Scientist: The target is a peptidylprolyl isomerase from Heterostelium pallidum: MGVDKVVIKAGNGIKPPKGVTVTVHYIGKLKDGTIFDNSIKKGVPYTFKLGFGKVIKGWDQGVAEMSVGEKAELTITPDLGYGARGIPGVIPGNSVLIFEVELITFK

The starting nanobody, numbered sequentially along its chain, is: QVQLAESGGGLVQPGGSLRLSCSASGGFDGILYIGWYRQAPGKQRELVASIYSFPGDKTNYADSVKGRFTISRDNVEKRVYLEMNNLKPEDTAVYYCNALRDGKDYWGQGTQVTVSS

Computed backbone of the complex, before any changes:
Amino acid sequence: MGVDKVVIKAGNGIKPPKGVTVTVHYIGKLKDGTIFDNSIKKGVPYTFKLGFGKVIKGWDQGVAEMSVGEKAELTITPDLGYGARGIPGVIPGNSVLIFEVELITFK
Amino acid sequence: QVQLAESGGGLVQPGGSLRLSCSASGGFDGILYIGWYRQAPGKQRELVASIYSFPGDKTNYADSVKGRFTISRDNVEKRVYLEMNNLKPEDTAVYYCNALRDGKDYWGQGTQVTVSS
Repeated sequence: MGVDKVVIKAGNGIKPPKGVTVTVHYIGKLKDGTIFDNSIKKGVPYTFKLGFGKVIKGWDQGVAEMSVGEKAELTITPDLGYGARGIPGVIPGNSVLIFEVELITFK
Repeated sequence: QVQLAESGGGLVQPGGSLRLSCSASGGFDGILYIGWYRQAPGKQRELVASIYSFPGDKTNYADSVKGRFTISRDNVEKRVYLEMNNLKPEDTAVYYCNALRDGKDYWGQGTQVTVSS
């Protein structure tokens, strides 16, 4: 259970191996629809090293299954997100997180 | 298991500045939230500032410290800092570093900050 991925736009089939730097755009929201971050609105894509805990576990697992150009919705249970504690003052404890993620490239 | 250590506390006059430092055994890799909390005698522990990945580093501050305190992460030194400026007597407390890893809380032993009037 953990992370569910629903493909919105297919990619080219080339998946990022562990340890590469991936570049994504994303929209993050809570289950109630509250948007808590949007890299597209900011105009700045986000980059991170895949599989090394630089992001929540649901991202490390979900993005590893995406291919370049793919747009997908990731639904992430709290245990692969921010757990029972959440982010105090920002994300409630035991939150399900929903991300639309587009894998732009990796290197 | 994460072991946290705070340093930089002390006695300071009102209007003064201090920089607190927090280190974690093995650094902060895999730790997506670090918070500074404080507890004055007879009061509940309260959040002062936090830095977290969401994704990308974000910061959050208690209203009482906005504009005076700054949290930052130094990935080279593997430390999280709390820069405290324009200190007031009401800032007097034990300050604790907190980290969340795999849904579990880890706390340092605390460092005393005393702002004498």

Colleague: All structures and binding outcomes here come from computational prediction, not measurement.

Scientist: What does Y33H/S53H/D102N do? In the binder, Tyr33 rests on the target's Ile87 and Pro88, Ser53 hydrogen-bonds with Lys54 and Tyr82, and Asp102 pairs with Lys57.

Colleague: Predicted binding is weaker. No reliable pose emerges, so we can't inspect new contacts or blame any single mutation.

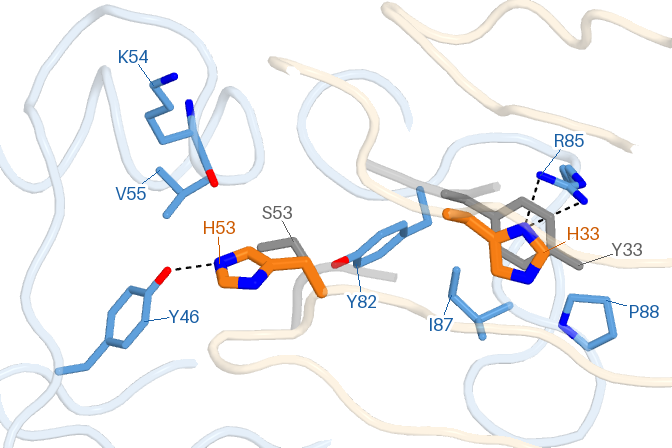
S53H and Y33H near target Lys54, Tyr82 and Ile87, with old side chains gray, new ones orange and target residues blue. Throughout, dashed lines are the polar contacts of just the one model drawn; the text goes by what most predictions agree on, which may be fewer bonds.

Scientist: And Y33K/L100F/D105G? Besides Tyr33, it replaces CDR3's Leu100, which touches target Arg85, and Asp105, which forms a salt bridge with it.

Colleague: The modelled interface deteriorates sharply, and the binder's placement is uncertain. Removing an acid while adding a lysine near Arg85 may be unfavorable, though neither change is isolated.

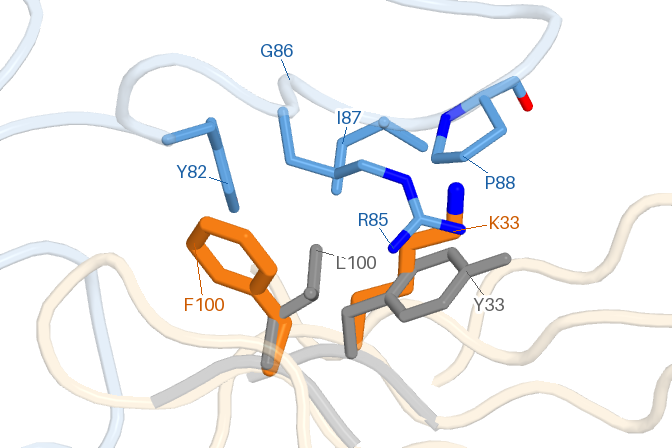
Y33K and L100F, laid onto the earlier pose, near target Arg85, Ile87 and Pro88.

Scientist: G30M/L32A/Y33F is all in CDR1. Gly30 grazes target Gly53, while Leu32 nestles against Lys54, Val55, Ile56 and Tyr82.

Colleague: It gives weaker predicted binding, again without a trustworthy pose. Losing leucine's hydrophobic bulk is a plausible but unproven cause.

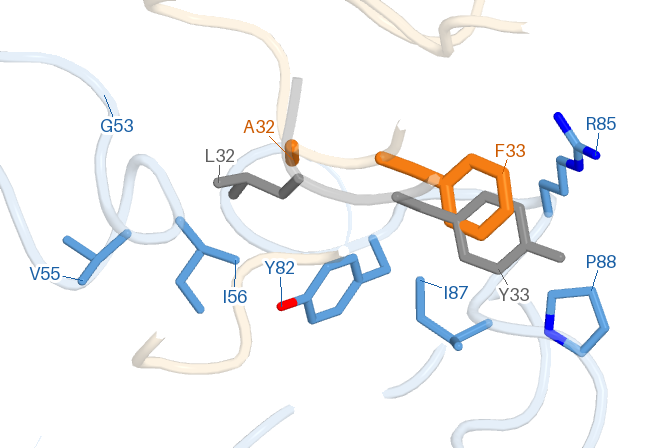
Y33F and L32A near target Val55, Ile56, Tyr82 and Ile87.

Scientist: What about G103L, at a CDR3 glycine with no steady target contact?

Colleague: The modelled interface improves, making this the current lead. Leu103 lies against target Asp79, Tyr82 and Gly83, probably covering surface that glycine leaves open. Elsewhere, binder Phe54 reaches Leu97 and Phe99, and framework Asn60 meets Val90.

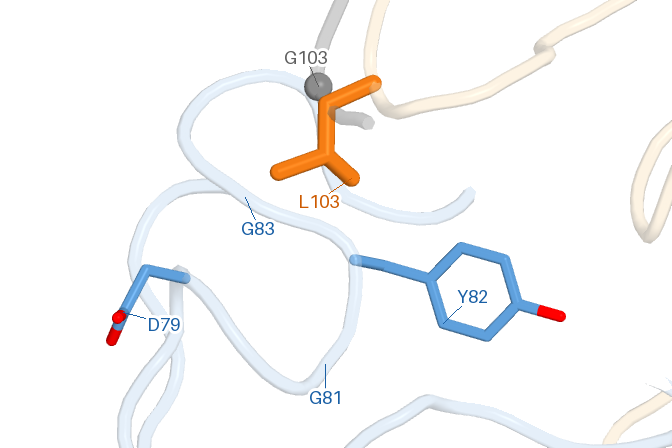
G103L beside target Asp79, Tyr82 and Gly83.

Scientist: D105S changes the aspartate paired with target Arg85. What happens?

Colleague: Predicted binding is weaker than the current lead's. Serine hydrogen-bonds to Arg85, but the salt bridge goes, as does binder Leu100's contact with that arginine. A neutral hydroxyl seems a poor substitute for the negative charge.

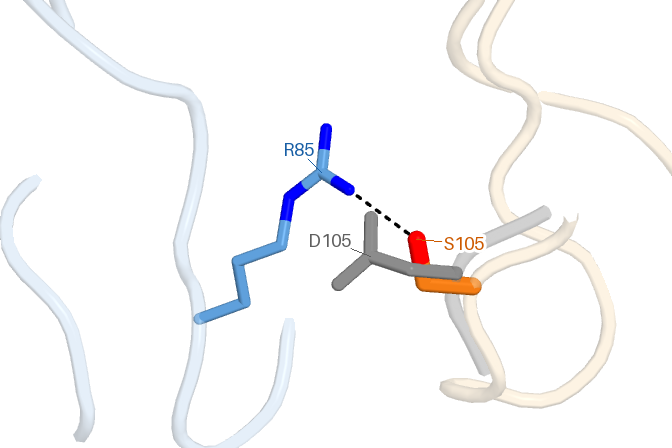
D105S beside target Arg85.

Scientist: How does G56R fare in CDR2, where the glycine's backbone hydrogen-bonds to target Tyr46?

Colleague: The modelled interface is about as good as before, so glycine stays. Arg56 leans on Tyr46 and hydrogen-bonds to target Tyr26 and the Val44 backbone. It also approaches positively charged Lys42, which may cancel those gains.

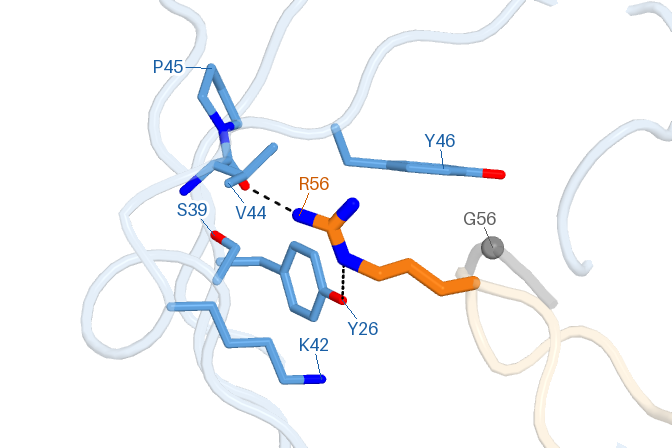
G56R among target Tyr26, Lys42, Val44 and Tyr46.

Scientist: And F54L? That CDR2 phenylalanine sits among target Phe36, Tyr82, Ile87, Ile91, Leu97 and Phe99.

Colleague: Predicted binding is stronger, and the current lead now carries G103L/F54L. Leucine keeps Phe36, Tyr82 and Ile91 but loses the others, so contacts alone don't explain the gain. Perhaps a smaller hydrophobic group fits this pocket with less strain.

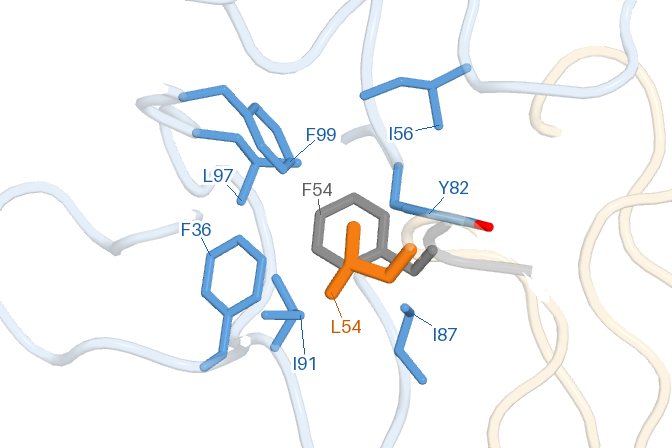
F54L among target Phe36, Tyr82, Ile91 and Phe99.

Scientist: With Leu54 in place, what does G56R do to the glycine bonded to target Tyr46?

Colleague: Predicted binding is again essentially unchanged. Arginine makes the same contacts, including the approach to Lys42. Binder Pro55 picks up a backbone bond to Tyr46, and binder Lys58 leaves Lys42 and bonds to Phe36's backbone, without net benefit.

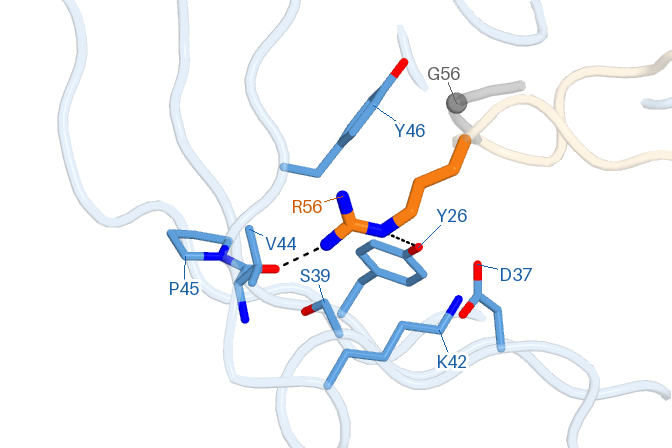
G56R near target Tyr26, Lys42, Val44 and Tyr46.

Scientist: Take Y33F/Y52F/G56R. Binder Tyr33 now touches target Arg85, Ile87 and Pro88, Tyr52 touches Ile87 and Val90, and Gly56 bonds to Tyr46.

Colleague: The modelled interface holds level, and the current lead stands. Both phenylalanines keep the hydrophobic contacts, although Phe33 loses Arg85, and Arg56 behaves as before. The tyrosine hydroxyls look dispensable.

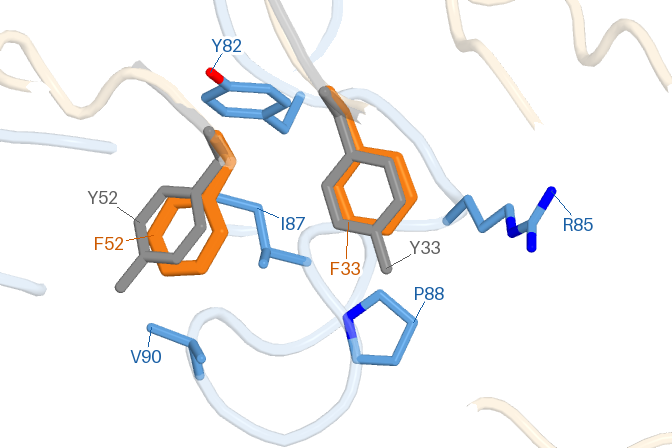
Y33F and Y52F near target Ile87, Pro88 and Val90.

Scientist: What about Y33F alone, against that same Arg85, Ile87 and Pro88 patch?

Colleague: There is no real change in predicted binding. Phe33 retains all those contacts, suggesting that the ring does the work. It also makes Y33F an unlikely culprit in G30M/L32A/Y33F.

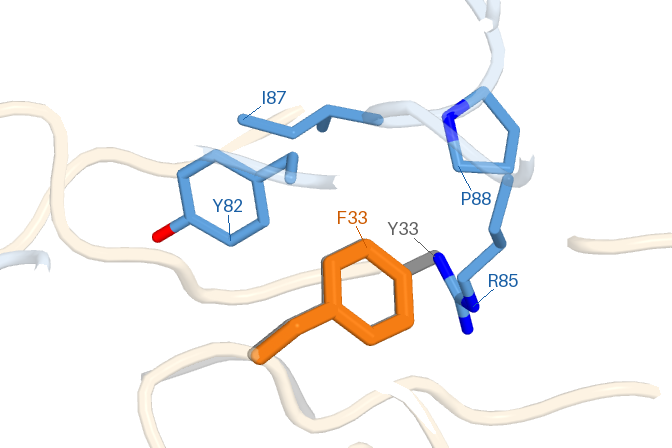
Y33F against target Arg85, Ile87 and Pro88.

Scientist: Y33I puts a branched hydrophobic side chain where the tyrosine covers that target loop. How does it compare?

Colleague: Predicted binding is far weaker. Ile33 touches target Tyr82 instead of the usual patch. Binder Leu32 loses Lys54 and its backbone bond to Tyr82, and Leu100 also loses Tyr82. Framework Tyr37 gains a bond to Arg85, evidently too little. Hydrophobicity seems insufficient without a broad, flat ring.

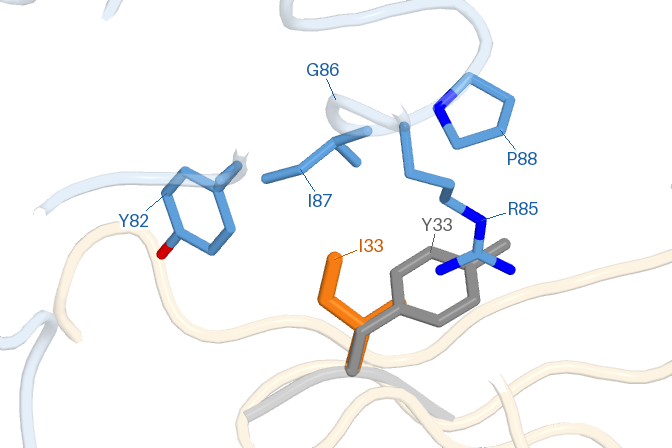
Y33I near target Tyr82, Arg85, Ile87 and Pro88.

Scientist: And S53E, where the binder's serine bonds to target Tyr82 through its backbone?

Colleague: The modelled interface comes out much the same, so serine remains. Glu53 keeps that bond, hydrogen-bonds to target Tyr46 and touches Val55, while binder Pro55 reaches Phe99. The cost of stripping water from a carboxylate may offset these additions.

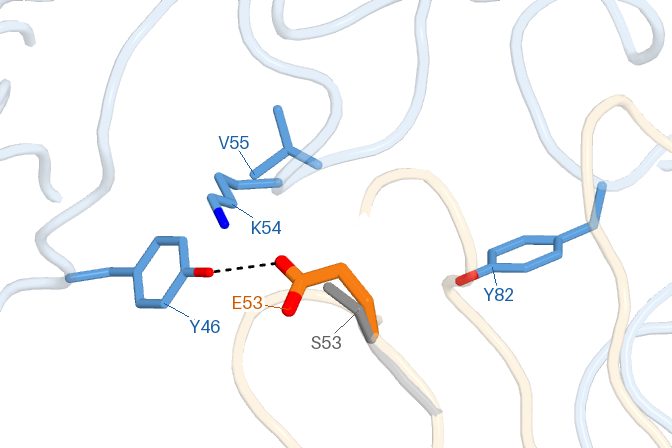
S53E near target Tyr46, Val55 and Tyr82.

Scientist: What does S53V do to that serine's link with Tyr82?

Colleague: Predicted binding barely moves. Valine preserves the backbone bond, though binder Gly56 loses its own to target Tyr46. A main-chain interaction would explain why such different side chains are tolerated.

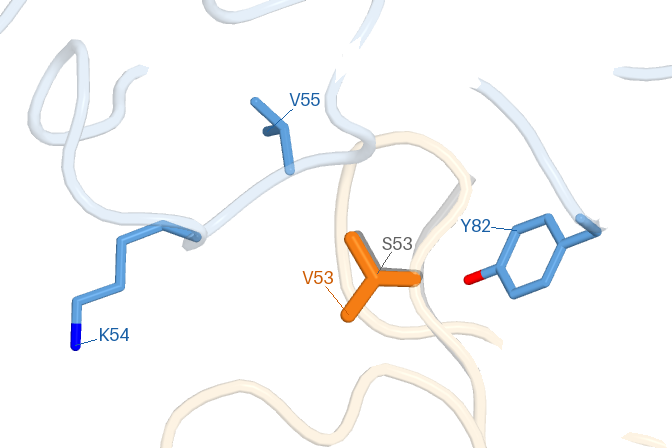
S53V near target Lys54, Val55 and Tyr82.

Scientist: How about L103H? The leucine lies on target Asp79, Tyr82 and Gly83.

Colleague: It matches the current lead in predicted binding without displacing it. Histidine touches Asp79 and hydrogen-bonds to its backbone, apparently compensating for the lost Tyr82 and Gly83 contacts.

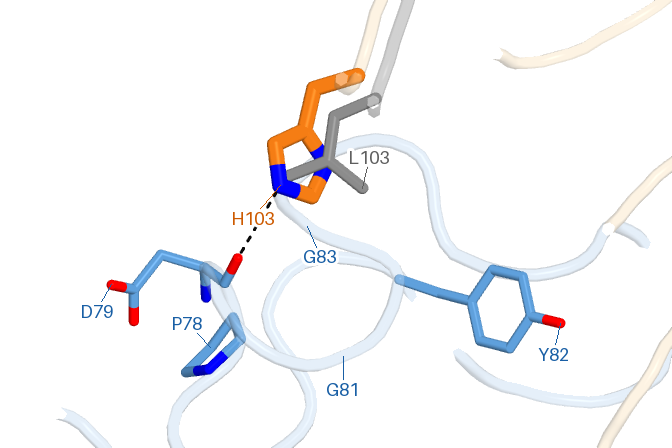
L103H beside target Asp79, Tyr82 and Gly83.

Scientist: And G56K, at the glycine bonded to target Tyr46?

Colleague: The modelled interface neither improves nor deteriorates. Lysine rests on Tyr46, binder Pro55 takes over the backbone bond, and Lys56 replaces binder Lys58 near target Lys42. As with arginine, repulsion may balance the extra packing.

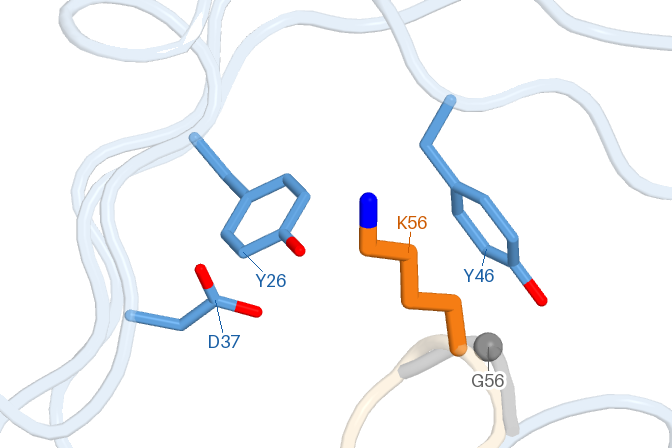
G56K near target Tyr26, Asp37 and Tyr46.

Scientist: Consider G30D/S53E/L100F. Binder Gly30 skims target Gly53, Ser53 bonds to Tyr82, and Leu100 touches Tyr82 and Arg85.

Colleague: Predicted binding is stronger, and all three mutations join the current lead. Asp30 settles against Gly53, Glu53 again adds Tyr46 and Val55, and Phe100 keeps leucine's partners, perhaps covering them better. Binder Pro55 gains Phe99, while Leu103 loses Gly83. S53E alone is neutral, so the other mutations or the combination probably account for the gain.

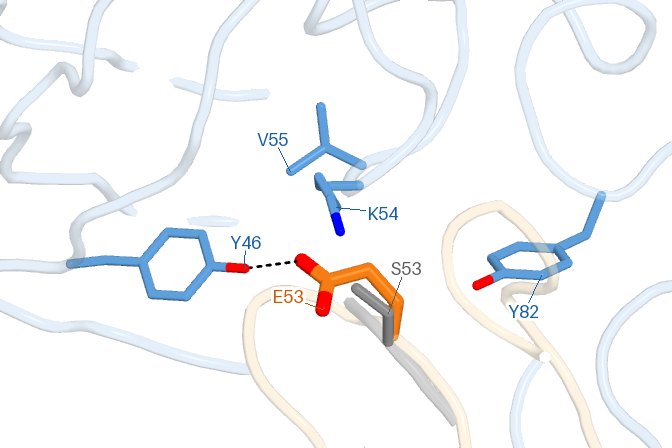
S53E, from the combined variant, near target Tyr46, Val55 and Tyr82.

Scientist: What of L32R/L54V/G56V? Binder Leu32 contacts target Lys54, Val55, Ile56 and Tyr82, Leu54 now touches Phe36, Ile87 and Ile91, and Gly56 bonds to Tyr46.

Colleague: The modelled interface deteriorates greatly, and the pose shifts. Arg32 moves to target Tyr46, Val54 to Asp37 and Val56 to Lys42. Binder Asp30 trades Gly53 for a salt bridge with Lys54, and Glu53 loses Tyr46 and Val55. Giving up both leucines' hydrophobic anchoring is a likely cause, but the effects can't be separated.

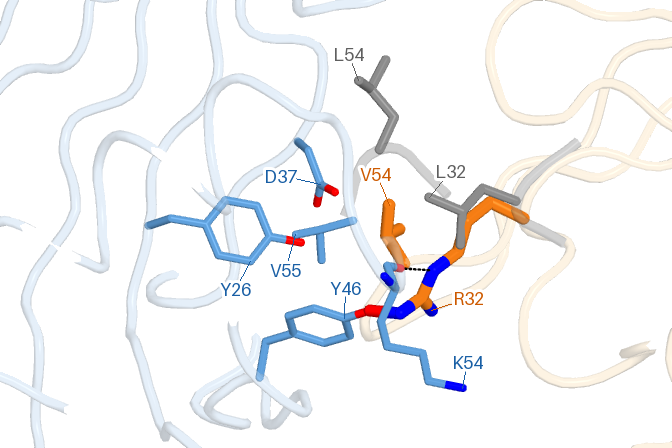
L32R and L54V, with the old binder laid onto the new pose, near target Asp37, Tyr46 and Val55.

Scientist: And Y33N, replacing the ring on target Arg85, Ile87 and Pro88?

Colleague: That makes predicted binding much weaker. Asparagine hydrogen-bonds to Arg85 but abandons Ile87 and Pro88. Binder Leu32 also loses Lys54, and Leu54 loses Ile87. As with isoleucine, removing the ring seems to loosen neighboring contacts.

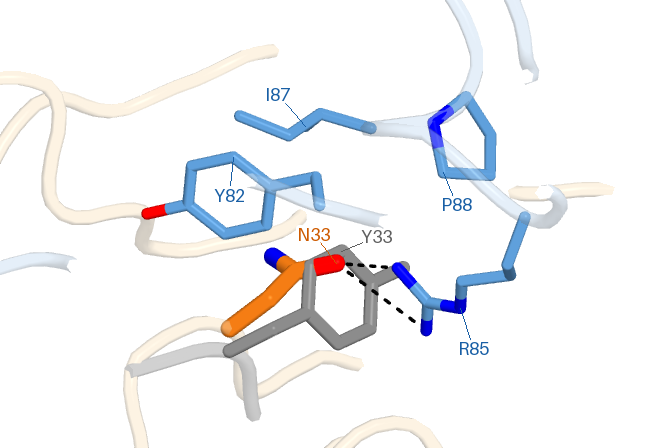
Y33N near target Arg85, Ile87 and Pro88.

Scientist: Which design is best overall?

Colleague: The one carrying G30D/S53E/F54L/L100F/G103L, with a confidently modelled interface and far stronger predicted binding than the start: QVQLAESGGGLVQPGGSLRLSCSASGGFDDILYIGWYRQAPGKQRELVASIYELPGDKTNYADSVKGRFTISRDNVEKRVYLEMNNLKPEDTAVYYCNAFRDLKDYWGQGTQVTVSS

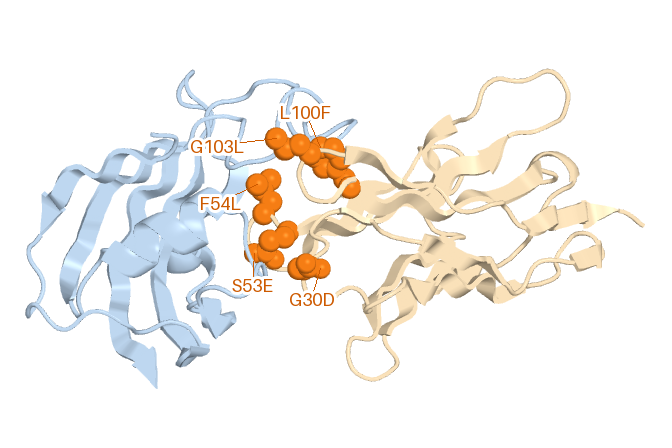
The final complex, with the target pale blue, the binder pale orange and the changed side chains as orange spheres.

Scientist: So what does this target want from a binder?

Colleague: The predictions favor a hydrophobic core with suitably charged edges. Binder position 33 wants tyrosine or phenylalanine over target Ile87 and Pro88. At 54, leucine beats phenylalanine in the pocket by Phe36 and Ile91. Position 103 does well with leucine or histidine against Asp79, and 105 prefers aspartate to serine opposite Arg85.

The best model also has binder Leu32 against target Val55, Ile56 and Tyr82, Tyr52 on Ile87 and Val90, Pro55 among Tyr26, Tyr46, Trp59 and Phe99, and Phe100 on Tyr82 and Arg85. Binder Asp29, Lys58 and Asp102 pair with target Lys54, Asp37 and Lys57, respectively. None of these is tested alone.

Positions 53 and 56 tolerate some variety, though positive charge at 56, near target Lys42, brings no predicted gain. Avoid losing the ring at 33 or the charge at 105, and be wary of shrinking or charging Leu32, which changes only in combinations with weaker predicted binding.